# Designing a minibinder against HslJ, mutant by mutant

The target is the heat shock protein HslJ from Sinobacterium, or possibly one domain of it. The binder is a 64-residue miniprotein.

Target sequence: MKKILLAALIASTAACSQLNGVTDMMSSDSLVGKWDISSINNEAVNEDSKAYIEFGKDGKVHGNSSCNNFTGGFDIAKMGLDFGPIAGTRKLCDNAANLQETKLLQALPKVSDYGIEDGGLVLKDAEGNTLVKAQRQ

Starting binder: DNKYLAIWFLVPAKDEEESKEKRESVIKEVAKENGVDDYEIVYLYYRKFLENVYRYDVLLRILN

Co-folded model of the target and the binder:
């Protein structure tokens, strides 16, 4: 009787909410760290690319496009990923680096979901299309 | 000595008015992250960048 009532209460009211909270913490820890960007919109980054994105435990993201550094906020909820405002300094680099930066800046605001498999990160839009692929550093 | 900081930022916003409401706090945060506590806006350009996203390009003169 007591065990069944406790399990029912946990399953119906608290377990899903508490599990989502725990899942968000585990997903946050899984996402936390530095990721070397390997592709943008299914196109390989430039051969000499140093582009990366780093997710912090404090809900802040920062990285480099291979040209400018950028910073922003991020929020995860129930398997989703949303970026807040993204900002950076504005220097010019060579044409290939500038083009790669433009592609990355067009991709990041569209992100609404992510997945991690075998040390690979995939950032996705709301339709499930791949926007960015990266490897854990 | 005149020093400048050139920045850009992307603001999620449903329209131009919402982007204008958000831009000052974003500029202050980016300036602070770059060690700038006191500045004057010399140039501010913005445009719709994507659906529900505005891009700002701003030149700050550092007053420090």
């Amino acid at each position: 009787m007591k065990k069944i009532l406790l399990a029912a209460l946990i399953a119906s009211t608290a377990a899903c909410s508490q599990l989502n909270g725990v899942t968000d913490m585990m997903s946050s820890d899984s996402l936390v760290g530095k990721w070397d960007i390997s592709s943008i919109n299914n196109e390989a980054v430039n051969e000499d690319s140093k582009a990366y994105i780093e997710f912090g435990k404090d809900g802040k993201v920062h990285g480099n496009s291979s040209c400018n550094n950028f910073t922003g906020g991020f929020d995860i909820a129930k398997m989703g990923l949303d970026f807040g405002p993204i900002a950076g300094t504005r220097k010019l680099c060579d044409n290939a680096a500038n083009l790669q930066e433009t592609k990355l800046l067009q991709a990041l605001p569209k992100v609404s979901d992510y997945g991690i498999e075998d040390g690979g990160l995939v950032l996705k839009d709301a339709e499930g299309n791949t926007l960015v692929k990266a490897q854990r550093q | 000595d005149n020093k400048y900081l050139a920045i850009w930022f992307l603001v999620p916003a449903k329209d131009e008015e919402e982007s204008k409401e958000k831009r000052e706090s974003v500029i202050k945060e980016v300036a602070k992250e770059n060690g700038v506590d006191d500045y004057e806006i010399v140039y501010l350009y913005y445009r719709k960048f994507l659906e529900n996203v505005y891009r700002y390009d701003v030149l700050l003169r550092i007053l420090n």

The site centers on a target strand running from F83 to T89, followed by R90 in a loop. Other strands present K60 and T71, and a helix supplies L105, Q106, P109 and K110. The binder's first strand pairs with the target through backbone hydrogen bonds to I86, G88 and R90.

Nothing here was measured: every structure and outcome is a computed prediction. Each mutant is built on the current lead and compared with it.

## W8Y

Binder W8, in the first strand, contacts target F70, I86, A87, G88, R90 and L105 and hydrogen-bonds to the T89 backbone. Should the binder carry W8Y, its predicted affinity rises.

Tyrosine gives up F70, I86 and the T89 bond, but rests against T89 and keeps the backbone pairing with G88. A smaller ring may sit more easily between the chains. This mutant becomes the current lead.

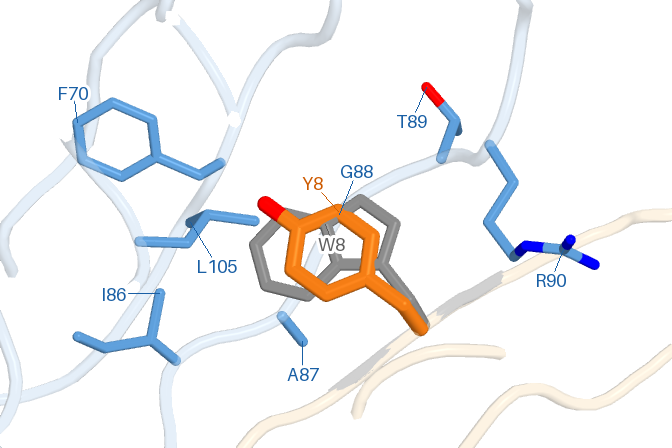
W8Y beside target I86 to R90, F70 and L105, with the old side chain gray, the new one orange and target residues blue. Here and below, any dashes link polar atoms that lie close in one sampled model; only those that persist from model to model count as bonds in the text.

## L50G

Binder L50, in the second strand, lies against Q106, P109 and K110 of the target helix. Predicted binding of the L50G mutant is far weaker than that of the current lead.

No reliable complex emerges. Glycine probably removes needed nonpolar contact and may also loosen the strand.

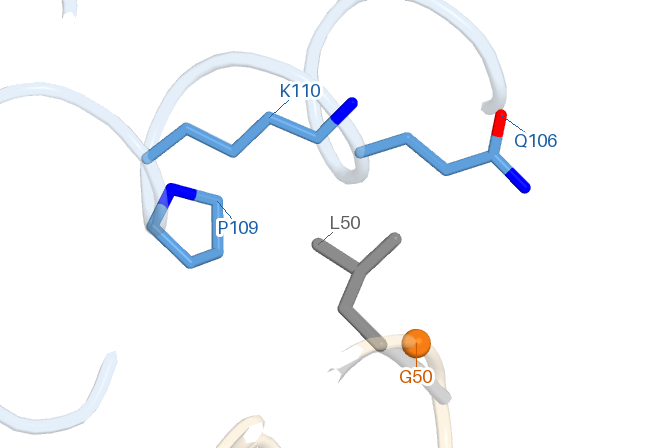
L50G with target Q106, P109 and K110.

## Y8F/K28R

Binder Y8 touches target A87 through R90 and L105, while K28, in the binder helix, has no lasting target contact. For Y8F/K28R, the computed verdict is favorable.

F8 keeps those contacts except T89, and R28 stays off the interface. Shedding the hydroxyl plausibly suits the greasy surface near L105, though either substitution could be responsible. Both are carried forward.

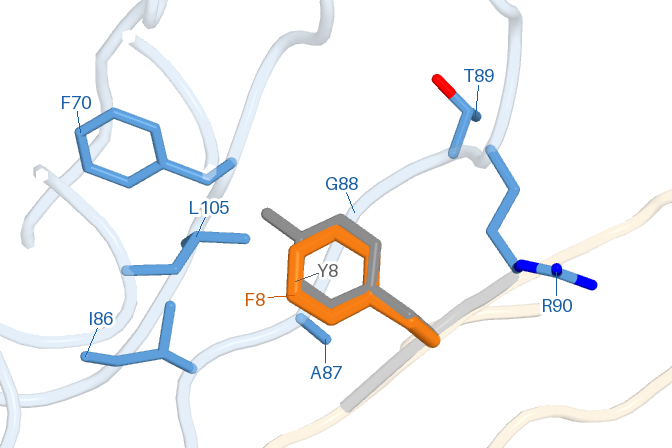
Y8F with target F70, I86 to R90 and L105.

## F8Y/V30L

Binder F8 covers target A87, G88, R90 and L105, and V30 reaches A87 from the binder helix. Consider F8Y/V30L, which is predicted to worsen binding sharply.

The binder has no dependable placement. Tyrosine was accommodated earlier, so crowding by leucine, perhaps together with the restored hydroxyl, is a possible cause.

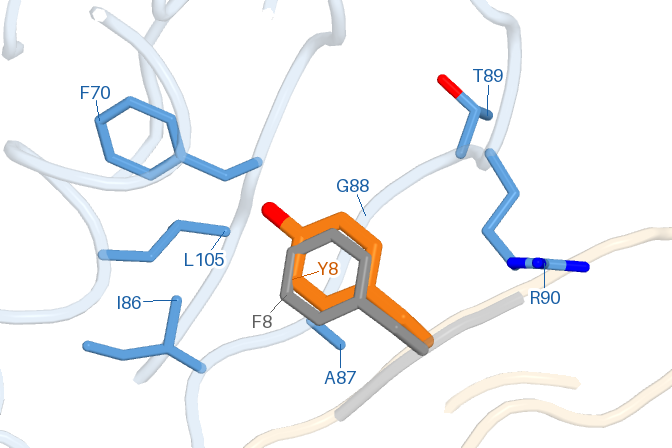
F8Y with target F70, I86 to R90 and L105.

## V53M

Binder V53, in the third strand, touches target P109. What V53M produces in the model is much weaker binding.

The docking becomes uncertain. Long, flexible methionine may fit poorly where a compact, strand-favoring valine sat.

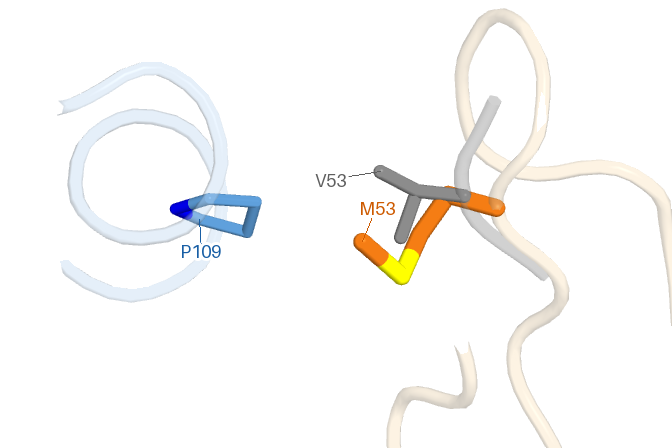
V53M with target P109.

## A6G

Binder A6 forms a backbone hydrogen bond with target R90. With A6G, predicted affinity holds about steady.

The bond survives, as it needs no side chain, and binder F8 picks up target T89. The methyl group seems dispensable, but the current lead keeps alanine.

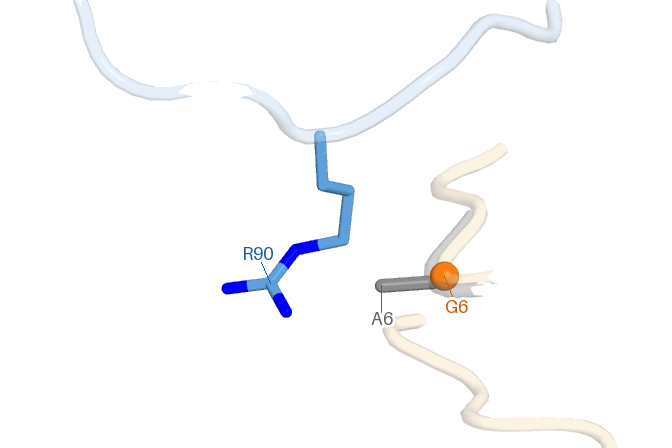
A6G with target R90.

## D57M

Binder D57, in the third strand, lies against target R90 and forms a salt bridge with it. The D57M mutant's modelled binding is far weaker than the current lead's.

No trustworthy arrangement is found. Methionine cannot balance the arginine's charge, which likely matters all the more with binder R55 nearby.

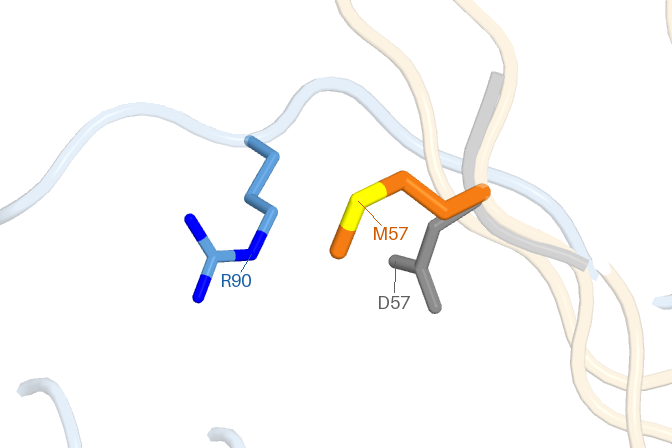
D57M with target R90.

## E33M

Binder E33, in the helix, hydrogen-bonds to target T71. Looking at E33M, the predicted verdict is unfavorable.

Methionine still touches T71 but loses the bond. This edge of the site appears to prefer a polar partner.

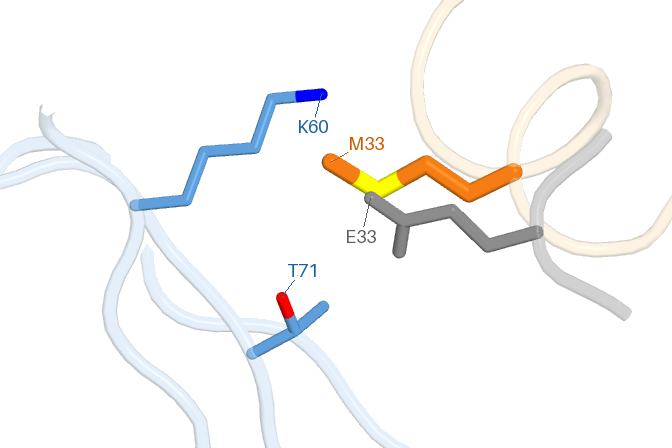
E33M with target K60 and T71.

## L5F/F8L

Binder L5 only grazes target T89, whereas F8 spans A87, G88, R90 and L105. L5F/F8L is expected to worsen binding greatly.

F5 makes no lasting contact, and the L8 side chain reaches only R90 and L105. Binder A6 and E33 lose their hydrogen bonds, and L10 loses side-chain contact with target I86. Removing the flat ring is the likelier cause, though it is not isolated here.

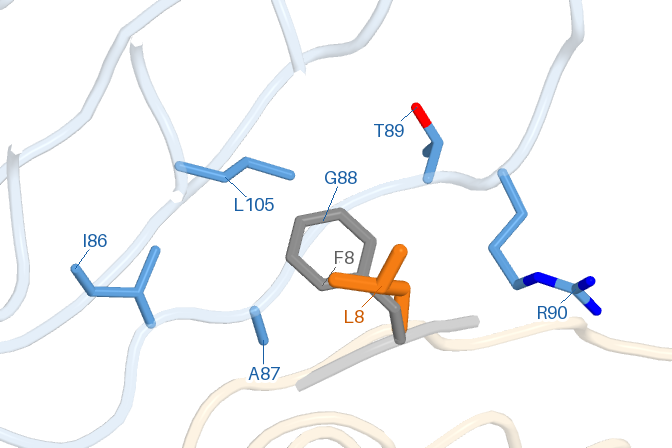
F8L with target I86 to R90 and L105.

## F8A

This substitution removes the same binder ring, which covers target A87, G88, R90 and L105, with no other change. F8A produces much weaker predicted binding.

A8 retains the G88 backbone bond, but its side chain touches only R90. Binder L10 also slips off target I86, and binder F49 off L105. Strand pairing alone seems insufficient without the ring filling this space.

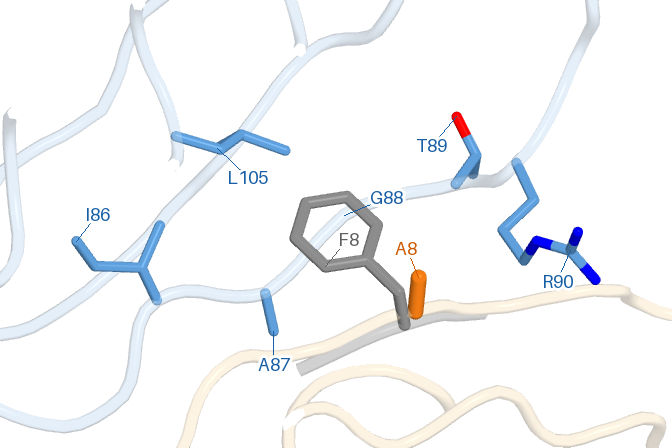
F8A with target I86 to R90 and L105.

## F8K/Y43R

Binder F8 sits between target R90 and L105, while Y43, in the second strand, has no regular target contact. Should the binder carry F8K/Y43R, its computed affinity falls steeply.

The model cannot settle on a complex. Lysine would put a positive charge beside R90 and a nonpolar patch, a likely mismatch, although R43 may contribute.

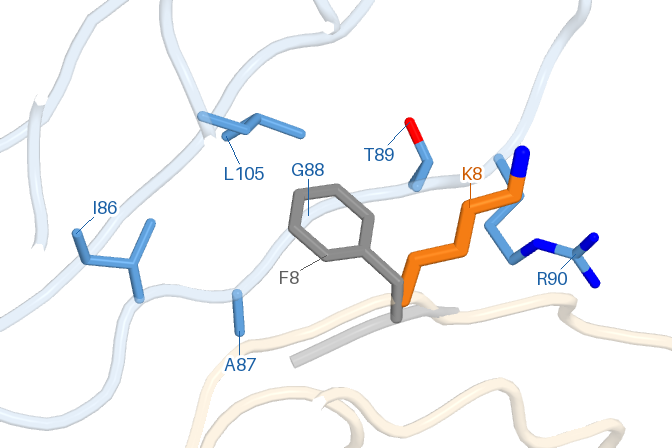
F8K, laid onto the earlier design's pose, with target I86 to R90 and L105.

## A6T/F9Q

Binder A6 pairs with the target R90 backbone, and F9 leans on A87. Predicted binding of A6T/F9Q is far below that of the current lead.

No convincing pose remains. Branched threonine might disturb the pairing, or polar glutamine might sit badly by A87; the pair cannot separate these explanations.

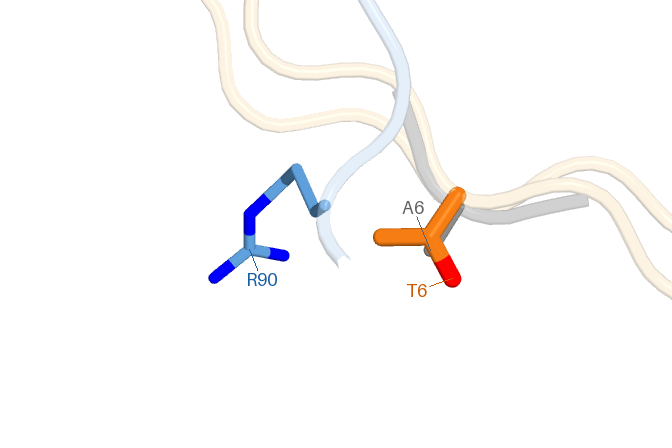
A6T, laid onto the earlier design's pose, with target R90.

## V30L/L50I

Binder V30 touches target A87, and L50 touches Q106, P109 and K110. For V30L/L50I, the modelled verdict is unfavorable.

L30 keeps A87, but I50 loses P109. Binder L10 also leaves P109, P12 leaves target G84, and the A6 backbone bond disappears. The altered shapes may shift the whole binder, with neither substitution singled out.

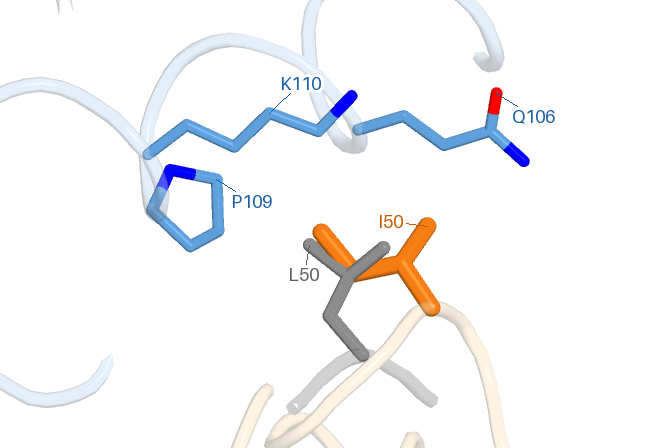
L50I with target Q106, P109 and K110.

## A6F/L10F

Binder A6 bonds to the target R90 backbone, while L10 bonds to the I86 backbone and nestles against I86, L105 and P109. Consider A6F/L10F, which worsens predicted binding.

Both backbone bonds persist, and F6 gains contact with R90. However, F10 loses side-chain contact with I86, and binder F49 moves from L105 to P109. The ring at 10 may be too bulky, though F6 could share the blame.

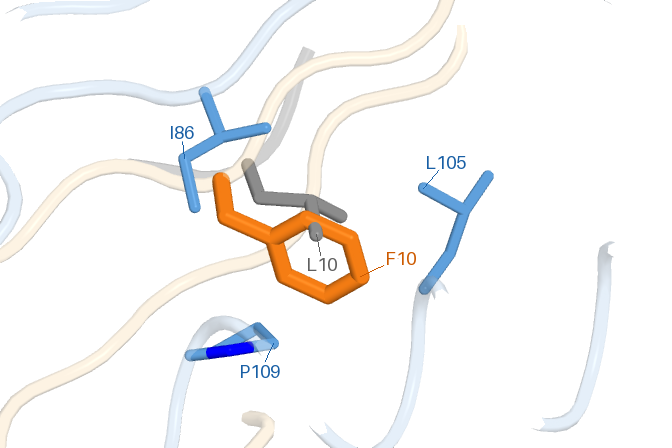
L10F with target I86, L105 and P109.

## A6Y/Y43I

Binder A6 meets target R90 through its backbone, and Y43 lies off the interface. What A6Y/Y43I produces is weaker computed binding.

Y6 adds contact with R90, binder F8 gains T89, and I43 stays clear of the target. These contacts do not explain the decline.

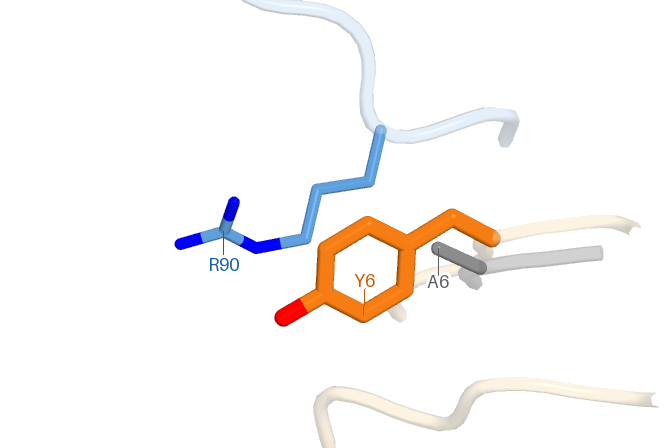
A6Y with target R90.

## E29T

Binder E29, in the helix, forms a salt bridge with target K60. With E29T, expected affinity stays about level.

The bridge disappears, as does the contact between binder L10 and target P109. This peripheral charge pair apparently contributes little. The current lead retains E29.

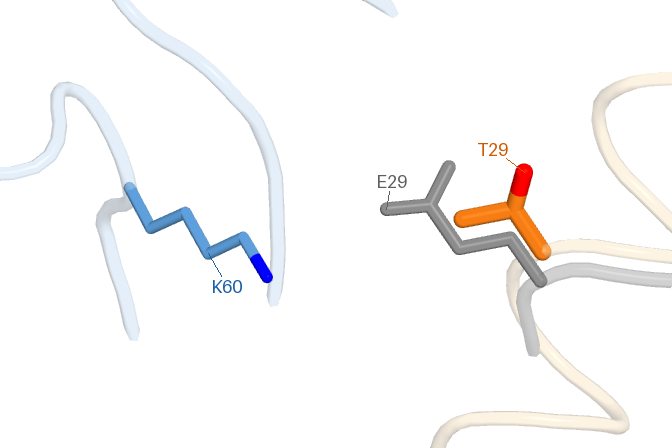
E29T with target K60.

## F9A

Binder F9, in the pairing strand, rests on target A87. The F9A mutant's predicted binding is far stronger than the current lead's.

A9 only brushes I86 and A87, but its neighbors engage more: binder I7 gains target G88, and F8 gains I86 and T89. The large ring may have been holding the strands apart. This substitution is kept.

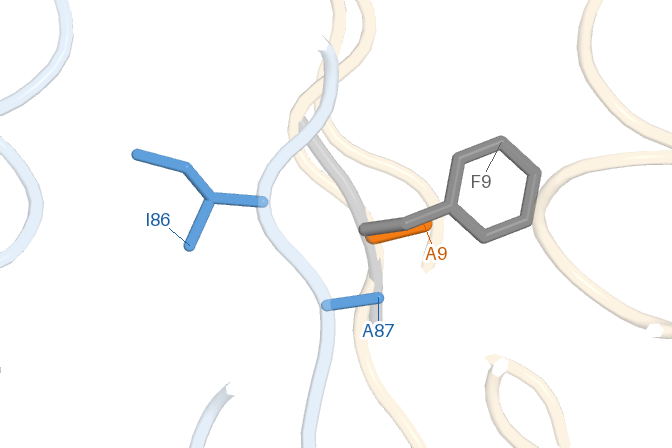
F9A with target I86 and A87.

## The final design

The best design is W8F/F9A/K28R, which has a confidently modelled interface and is predicted to bind far better than the starting binder.

Final sequence: DNKYLAIFALVPAKDEEESKEKRESVIREVAKENGVDDYEIVYLYYRKFLENVYRYDVLLRILN

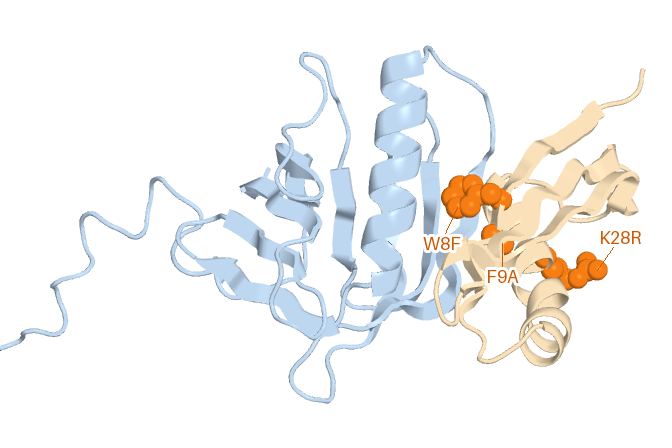
The final complex, with the target pale blue, the binder pale orange and side chains that differ from the start as orange spheres.

## What HslJ wants from a binder

The predictions favor close strand pairing, with binder positions 6, 8 and 10 hydrogen-bonded to target R90, G88 and I86. Position 8 does best with an aromatic ring reaching L105, and the best design uses phenylalanine. Position 9 favors small alanine. Position 6 accepts alanine or glycine, while larger residues, tested only in pairs, brought no benefit.

Around that strand, the predictions favor leucines at 10 and 50 against the target helix, and compact valines at 30 and 53. Binder D57 supplies a negative charge for target R90, and glutamate at 33 outperforms methionine beside T71. The salt bridge from binder E29 to target K60 appears optional.

They argue against losing the ring at 8, stripping the side chain from 50 or neutralizing 57 with methionine. They also discourage extra bulk at 9, 10, 30 and 53, although the evidence for 10 and 30 comes only from paired substitutions.